# Nanobody mutations against a MaoC-like domain

An arginine on a β-strand marked the binding site on the target, a MaoC-like domain-containing protein from Actinomycetes. Around it lay a helix bearing a glutamate and a loop bearing a histidine. The binder was a 116-residue nanobody. All structures and effects on binding were computed with a model, and none was measured.

Target: MPRIFHDLDEIEAALDQEMGPTDWLTVDQPRIDAFADATGDHQWIHVDTARAAAGPYGGTIAHGYLTLSLIPGFGERLFTLAAGSGRVNYGVNRARFPAPVPSGSRVRAVARFVDLRRTPAGAALTVRYTLGIDKGAKPACVAETVTLILPARDTTFPETGRRPT

Starting nanobody: QVQLQESGGGLVQPGGSLRLSCAASGDVSSIKVIGWYRQSPGKQRELVATIDSGGGTYHVYSVKGRFTISRENAKNAWYLQMNSLKPEDTGVYYCHAVLKFNADSWGQGTQVTVSS

Computed backbone of the complex, before any changes:
Amino acid sequence: MPRIFHDLDEIEAALDQEMGPTDWLTVDQPRIDAFADATGDHQWIHVDTARAAAGPYGGTIAHGYLTLSLIPGFGERLFTLAAGSGRVNYGVNRARFPAPVPSGSRVRAVARFVDLRRTPAGAALTVRYTLGIDKGAKPACVAETVTLILPARDTTFPETGRRPT
Amino acid sequence: QVQLQESGGGLVQPGGSLRLSCAASGDVSSIKVIGWYRQSPGKQRELVATIDSGGGTYHVYSVKGRFTISRENAKNAWYLQMNSLKPEDTGVYYCHAVLKFNADSWGQGTQVTVSS
């Protein structure tokens, strides 16, 4: 079961504690091809299996951005934020792709809450995700995301127009 | 989308009891946590209690021992049993769902008034 965080105090108490790992996810060629189609990035190292077999990686590799894009799904399996009147995916502070992900490799994630900045307008939670590669020495992706946790309003219903990203 | 509908509010004397109900429809499989919030006039909406998909519950200190959140087995309905009600419990009570990917859904609210 993913850990559930009901308020900012529970989140703060969990700072610097590692959550996970998730189960493994296979990054196969159909997934890579679908990402290429969605983004328009059909560089041969990702999609041309014959050419990539003779290339620097001995086969196709996933886009770095594909690994970053897996984070919301992994996050769903690691924790649930139930704090505040709503939550907004605000941004990514930084992302790095230390190792390539060959087609057919398995990846999994751990997460760590690394900062919680409280303000009168709510809070900003920074989460560091590390995606490991099965049998790999270096991670596929290390990224810090920022989630805004919105406060309750004092005189009106909360705005419910927030949408998942 | 998930739609939530509360019921069971009303007028009750101090010391009395009420049971609020929340019914969910739509993409109910996306619900990760159900919560009850309340809002008194002129105040911020505040958390009262939550229940997760595994049945784990959380109650804020001010209602612990008096209120119990629960789930109807095999149904998309949740309850807040409120006992030993006090005038400070007066407010509009909202059912809330935390959904997948940080989405939320809110009910329309049901009025609870604790007065002699």
């Amino acid at each position: 079961m993913p850990r559930i965080f009901h308020d900012l105090d529970e989140i703060e108490a969990a700072l610097d504690q590692e959550m996970g790992p998730t189960d493994w996810l296979t990054v196969d060629q159909p997934r890579i091809d679908a990402f290429a189609d969605a983004t328009g990035d059909h560089q041969w190292i990702h999609v041309d299996t014959a050419r990539a077999a003779a290339g620097p990686y001995g086969g196709t590799i996933a886009h770095g951005y594909l690994t970053l894009s897996l984070i919301p799904g992994f996050g769903e399996r690691l924790f649930t934020l139930a704090a505040g009147s709503g939550r907004v995916n605000y941004g990514v502070n930084r992302a790095r792709f230390p190792a390539p992900v060959p087609s057919g490799s398995r990846v999994r994630a751990v997460a760590r809450f690394v900062d919680l900045r409280r303000t009168p307008a709510g809070a900003a939670l920074t989460v560091r995700y590390t995606l490991g590669i099965d049998k790999g020495a270096k991670p596929a992706c290390v990224a810090e995301t920022v989630t805004l946790i919105l406060p309750a309003r004092d005189t009106t219903f909360p705005e419910t127009g927030r949408r998942p990203t | 989308q998930v739609q939530l509908q509360e019921s069971g509010g009303g007028l009750v004397q101090p010391g009395g009891s009420l049971r609020l109900s929340c019914a969910a429809s739509g993409d109910v499989s996306s619900i990760k946590v159900i919560g009850w919030y309340r809002q008194s006039p002129g105040k911020q909406r505040e958390l009262v209690a939550t229940i997760d998909s595994g049945g784990g519950t959380y109650h804020v200190y001010s209602v612990k021992g008096r209120f119990t959140i629960s789930r109807e087995n095999a149904k998309n309905a949740w309850y807040l049993q409120m006992n030993s009600l006090k005038p400070e419990d007066t407010g509009v009570y909202y059912c809330h769902a935390v959904l997948k990917f940080n989405a939320d859904s809110w009910g329309q609210g049901t009025q609870v008034t604790v007065s002699s």

Numbering is sequential along each chain, without an antibody scheme. Mutated residues always belong to the nanobody, and their contact partners to the target. At the start, the nanobody's CDR1 and CDR3 loops met target Glu76, CDR3 also reached Arg87, and CDR2 lay against Ile4 and His6. Each design was built on, and compared with, the best so far: the incumbent.

## Design 1: p.Asp52Glu + p.Gly54Leu + p.Phe101Trp

In CDR2, Asp52 rested on Ile4 and Gly54 grazed Met1. In CDR3, Phe101 lay against helix residues Pro72 and Glu76, with a backbone hydrogen bond to the latter. Predicted binding was essentially unchanged, and the incumbent stayed. Glu52 still met Ile4, Leu54 found no lasting partner, and Trp101 added Gly73 to the old contacts. The helix apparently had room for a larger aromatic ring.

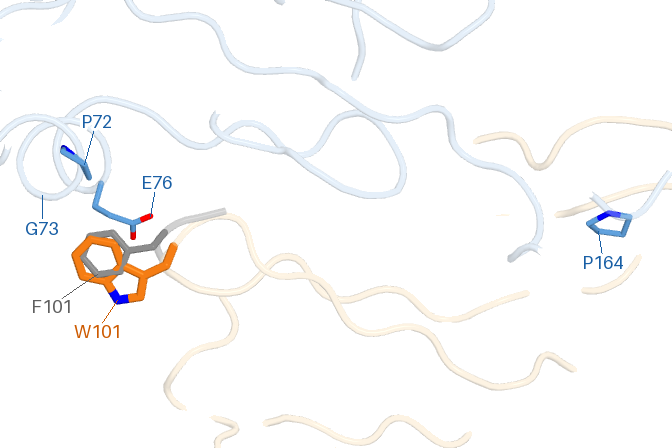
p.Phe101Trp beside target Pro72, Gly73 and Glu76, with the old side chain gray, the new one orange and target residues blue. Dashes in these pictures mark polar contacts in a single prediction; the text follows the consensus of the predictions, so the two can differ.

## Design 2: p.Asp52Trp + p.Phe101Arg

The Ile4 contact at position 52 received a bulky indole, and the ring on Pro72 and Glu76 became a cation. This design was far less likely to bind, by the model. It could not be placed reliably, so crowding in CDR2 and loss of ring packing both remained possible causes.

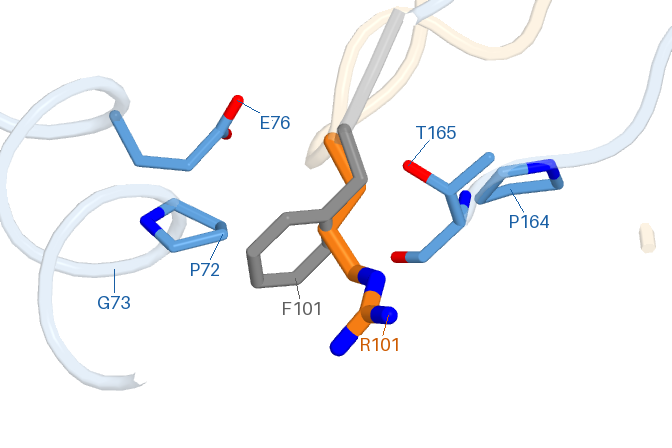
p.Phe101Arg, overlaid on the incumbent's pose, near target Pro72, Gly73 and Glu76.

## Design 3: p.Phe101Asn + p.Asp104Tyr

Phe101 had covered the helix, while Asp104, also in CDR3, had formed a salt bridge with Arg87. Replacing both was computed to be strongly unfavorable. No dependable complex emerged, plausibly because CDR3 gave up a nonpolar contact and a charge pair together.

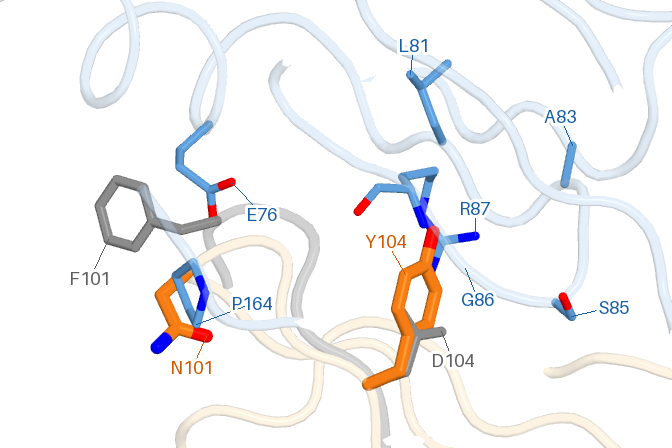
p.Phe101Asn and p.Asp104Tyr, overlaid on the incumbent's pose, with target Glu76, Ser85 and Arg87.

## Design 4: p.Ser53Pro + p.Ala103Gly

Both original residues were peripheral: Ser53 in CDR2 brushed Met1, and Ala103 in CDR3 brushed Arg87 and Pro164. The design was predicted to bind more tightly and became the incumbent. Pro53 and Gly103 only skimmed Ile4 and Arg87, respectively. Nanobody Asp52 took over from Thr50 in hydrogen bonding to His6, and Lys32 lost its packing on Glu76. Contacts explained little; proline's rigidity or glycine's freedom may have suited the loop shapes.

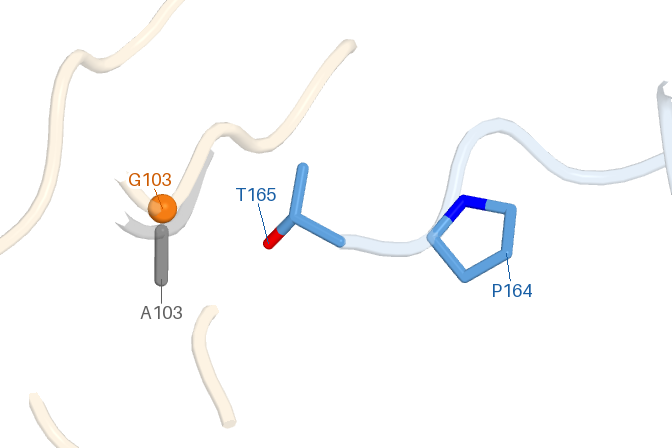
p.Ala103Gly near target Pro164 and Thr165.

## Design 5: p.Gly54Glu + p.Lys100Ser + p.Gly103Phe

Gly54 had no regular partner, while in CDR3 Lys100 lightly touched Glu76 and Gly103 lightly touched Arg87. The model rated the combination unfavorable. Glu54 reached Met1, Ser100 grazed Arg87 and Phe103 met Arg163, but the nanobody shifted. Its Lys32 left Thr80, and its Asp52 lost the bond to His6. New peripheral contacts seemed a poor exchange for established ones.

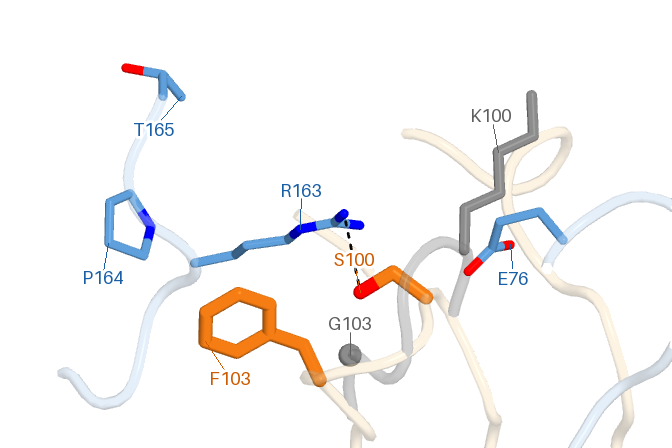
p.Gly103Phe and p.Lys100Ser with target Glu76, Arg163 and Pro164.

## Design 6: p.Asp52Glu + p.Phe101Glu

Asp52 now held both Ile4 and His6, and Phe101 still covered Pro72 and Glu76. With glutamate at both positions, predicted binding was much weaker, and the model settled on no credible arrangement. Glu52 had been tolerated in design 1, which cast suspicion on Glu101, a negative charge introduced beside target Glu76.

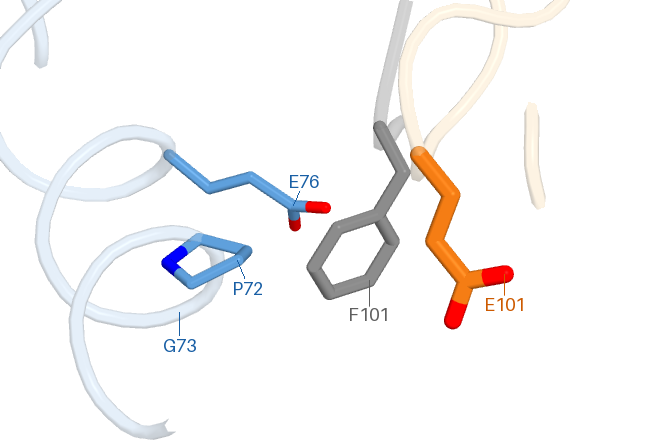
p.Phe101Glu beside target Pro72, Gly73 and Glu76.

## Design 7: p.Tyr58Arg + p.Asp104Thr

Tyr58 in CDR2 had no persistent contact in the incumbent, whereas Asp104 was paired with Arg87. The mutations were computed to be strongly favorable and were carried forward. Arg58 lay against His6 and formed salt bridges with Asp7 and Glu10. Thr104 held Arg87 through a hydrogen bond, and nanobody His96 bonded to the Ser85 backbone. A long cation reaching an acidic patch was the likeliest explanation, although neither mutation was tested alone.

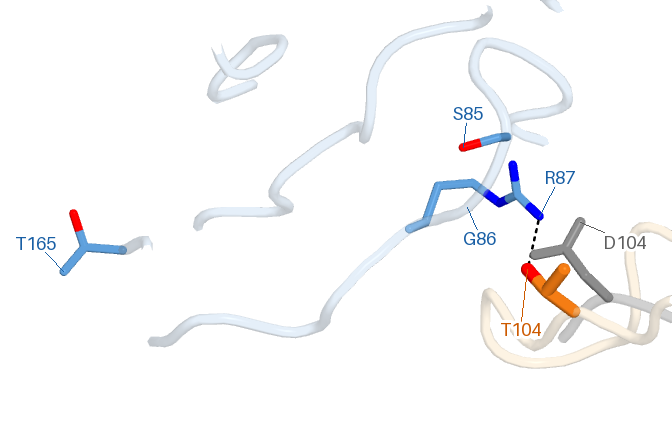
p.Asp104Thr beside target Ser85, Gly86 and Arg87.

## Design 8: p.Lys32His + p.Phe101Arg + p.Asn102His

Lys32 in CDR1 formed a salt bridge with Glu76 and leaned on Thr80. Phe101 sat on the helix, and its neighbor Asn102 lay against Arg87 while hydrogen bonding to Asn89. Binding became far less likely, by the model, and no trustworthy pose remained. Histidine, shorter than lysine and mostly neutral, would probably lose the salt bridge, but any of the three mutations could have contributed.

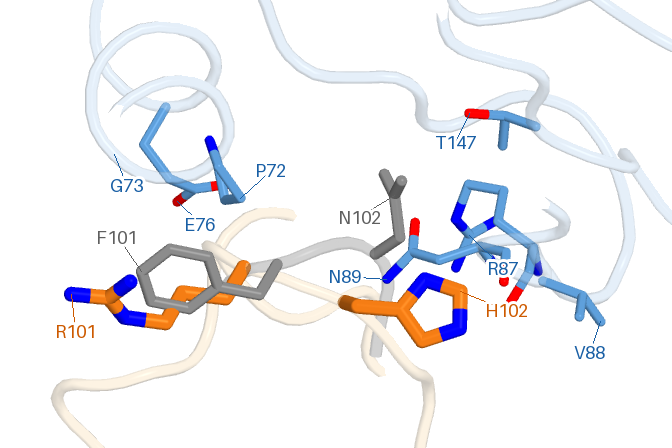
p.Phe101Arg and p.Asn102His, overlaid on the incumbent's pose, with target Pro72, Glu76, Arg87 and Asn89.

## Design 9: p.Lys32Thr + p.Pro53Asn + p.Val98Tyr

Lys32 engaged Glu76 and Thr80, Pro53 by now rested on Ile4, and Val98 in CDR3 sat against Ala82 and Arg87. The design was predicted to bind much more weakly. Thr32 only grazed Thr80, and Asn53 lost hold of the target. Tyr98 kept valine's contacts and added a hydrogen bond to the Gly84 backbone, which evidently did not make up for the lost salt bridge and packing.

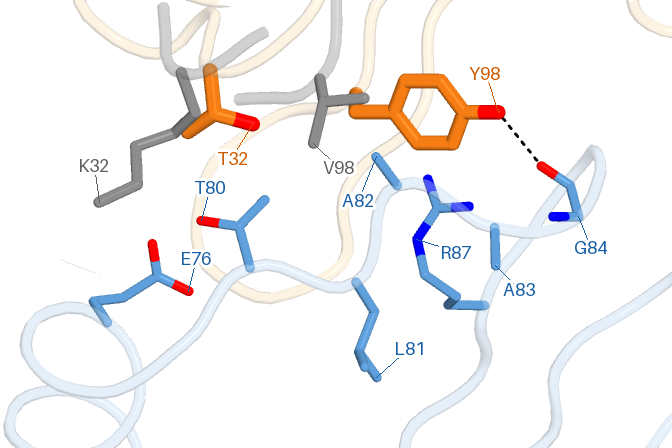
p.Val98Tyr and p.Lys32Thr with target Glu76, Thr80, Ala82, Gly84 and Arg87.

## Design 10: p.Ile34Met + p.Thr50Leu + p.Lys100Gln

Ile34 in CDR1 made no consistent target contact, Thr50 in CDR2 just reached His6, and Lys100 lay against Glu76. The model found the set favorable, making this the new incumbent. The pose shifted: Leu50 settled against His6, Gln100 only brushed Glu76, and Met34 stayed clear of the target. Leucine's longer nonpolar side chain may have covered the histidine ring better, offsetting the loss of the bond from nanobody His96 to Ser85.

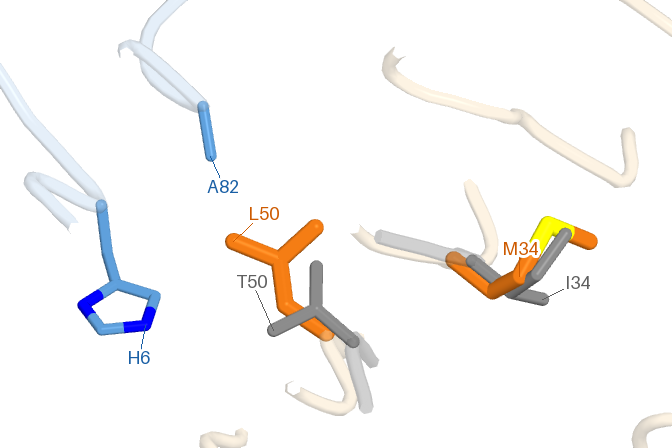
p.Thr50Leu and p.Ile34Met with target His6 and Ala82.

## Design 11: p.Phe101Arg + p.Asn102Glu

In this incumbent, Phe101 covered Pro72 and Glu76, and its backbone bonded to both Glu76 and Asn89. Asn102 engaged Arg87 and Asn89. The charged pair was computed to be highly unfavorable. In a shifted pose, Arg101 retained only Glu76, and Glu102 merely skimmed its surroundings. Neither formed a salt bridge despite opposite charges nearby, suggesting that fit mattered more here.

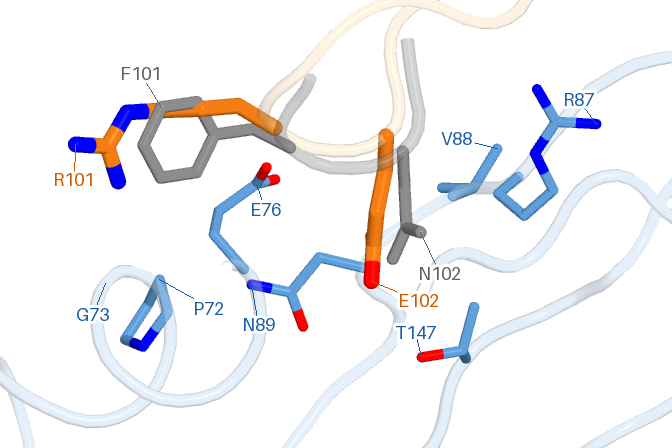
p.Asn102Glu and p.Phe101Arg with target Pro72, Glu76, Arg87 and Asn89.

## Design 12: p.Leu50Val + p.Gln100Asn + p.Phe101Leu

All three side chains shrank: Leu50 had lain on His6, Gln100 at the edge of Glu76, and Phe101 on the helix. Much weaker binding was predicted. The nanobody moved, leaving Val50 scarcely touching His6 and Asn100 still marginal. Leu101 kept the helix contacts but lost the backbone bond to Asn89. Nonpolar character apparently needed sufficient size as well.

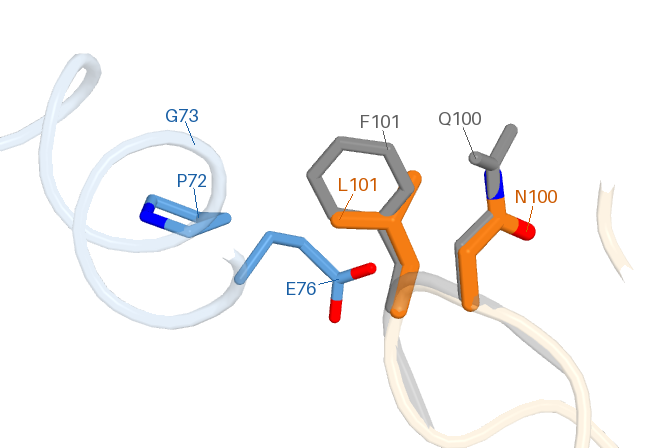
p.Phe101Leu and p.Gln100Asn beside target Pro72, Gly73 and Glu76.

## Design 13: p.Asn102Ser + p.Gly103Glu

Asn102 lay on Arg87 and bonded to Asn89, while the Gly103 backbone now bonded to Arg87. By the model, this design was less likely to bind. Ser102 stayed on Arg87 and Glu103 grazed it, but both hydrogen bonds disappeared. Serine was probably too short to reach Asn89, and a side chain at 103 may have disturbed the backbone geometry.

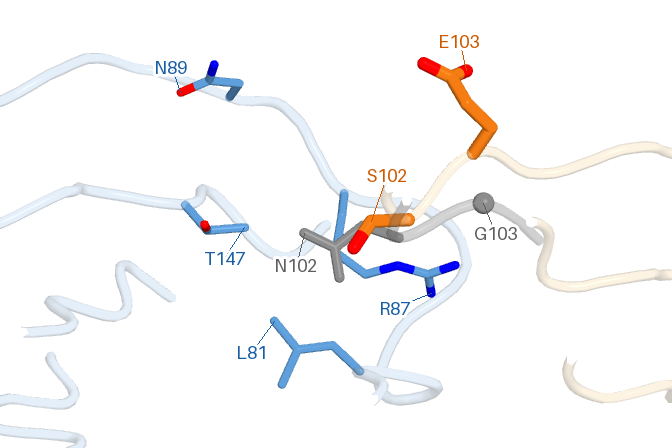
p.Asn102Ser and p.Gly103Glu with target Arg87 and Asn89.

## Design 14: p.Phe101Trp + p.Asn102Thr

Phe101 and Asn102 together linked the target helix to Arg87 and Asn89. Their replacement was computed to be very unfavorable. Trp101 again spread onto Gly73 and Thr102 stayed on Arg87, but neither bonded to Asn89. The pose shifted, and nanobody Arg58 lost its hydrogen bond to His6. Since design 1 had accommodated tryptophan, Thr102 was the stronger suspect, though the background differed.

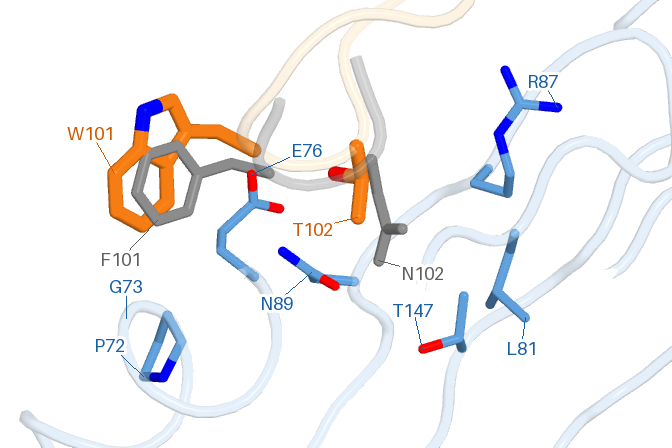
p.Phe101Trp and p.Asn102Thr with target Pro72, Gly73, Glu76, Arg87 and Asn89.

## Design 15: p.Leu50Thr + p.Phe101Asp

Leu50, which covered His6, reverted to threonine, and the ring on Pro72 and Glu76 became a short acid. The model predicted far weaker binding and offered no convincing pose. Earlier incumbents had carried Thr50, so lost packing and repulsion between Asp101 and target Glu76 were the more plausible causes.

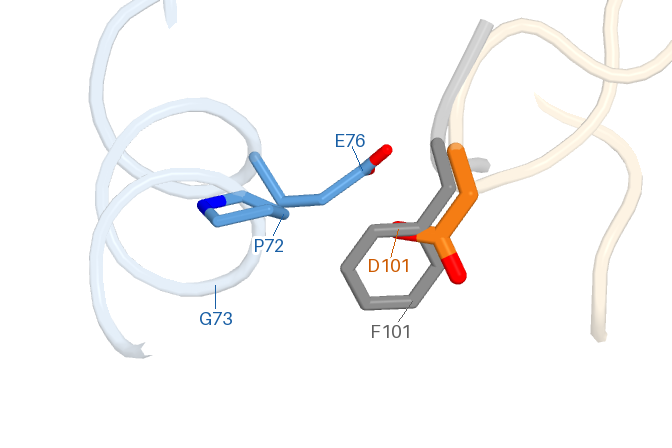
p.Phe101Asp beside target Pro72, Gly73 and Glu76.

## Design 16: p.Val98Leu + p.Phe101Met + p.Thr104Tyr

Val98 touched Ala82 and Arg87, Phe101 occupied the helix, and Thr104 hydrogen bonded to Arg87. The resulting design was much less likely to bind, by the model. Leu98 and Met101 preserved the packing, but the pose moved and Tyr104 turned to Gly161. Positions 103 and 104 lost their bonds to Arg87, and 101 its bond to Asn89, which probably loosened CDR3's grip.

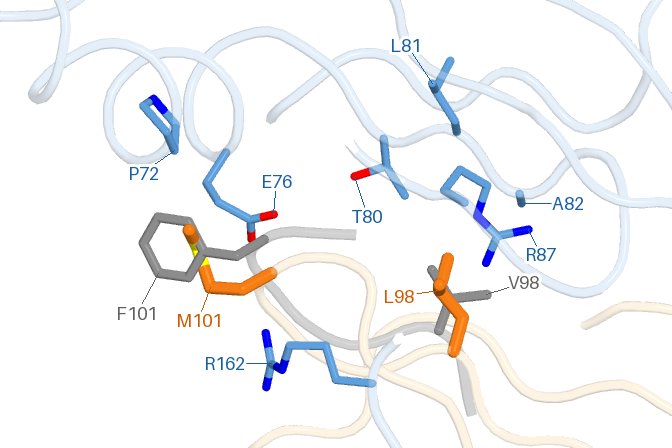
p.Phe101Met and p.Val98Leu with target Pro72, Glu76, Ala82 and Arg87.

## The final incumbent

Design 10 was the best overall, predicted to bind much more tightly than the start, with a confidently modelled interface. It carried p.Ile34Met + p.Thr50Leu + p.Ser53Pro + p.Tyr58Arg + p.Lys100Gln + p.Ala103Gly + p.Asp104Thr.

Final nanobody: QVQLQESGGGLVQPGGSLRLSCAASGDVSSIKVMGWYRQSPGKQRELVALIDPGGGTRHVYSVKGRFTISRENAKNAWYLQMNSLKPEDTGVYYCHAVLQFNGTSWGQGTQVTVSS

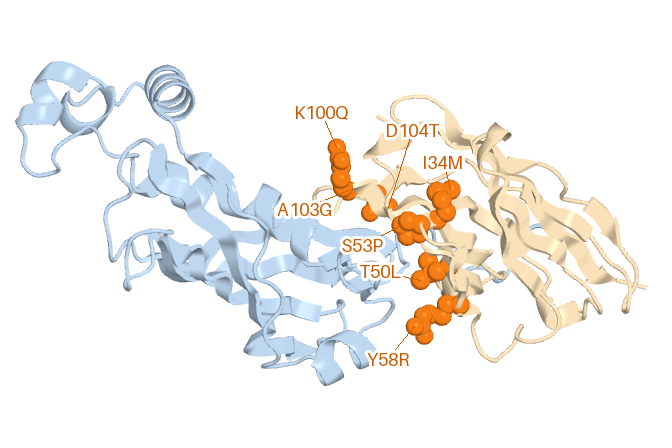
The final complex, with the target pale blue, the nanobody pale orange and side chains that differ from the start as orange spheres.

## What the predictions favored

Mutations always came in groups, so these preferences were inferred. At the target helix, the predictions favored an aromatic ring at nanobody position 101, preferably phenylalanine, over Pro72 and Glu76, with Lys32 supplying the salt bridge to Glu76.

Along the target strand, they favored a precise hydrogen-bond network: the Asn102 amide for Asn89, and the Gly103 backbone and small, polar Thr104 for Arg87. Nanobody Val98 packed against Ala82, while Tyr37, His96 and Trp106 lay against Ser85.

Near the target's N-terminus, they favored nonpolar Val33 and Pro53 on Ile4, Leu50 and hydrogen-bonding Asp52 on His6, and a long cation, Arg58, reaching Glu10.

The changes to avoid were a nonaromatic residue at 101, replacement of Lys32 or Asn102, and bulk or charge at 103. Every design containing one was predicted to bind more weakly, even when it gained contacts elsewhere.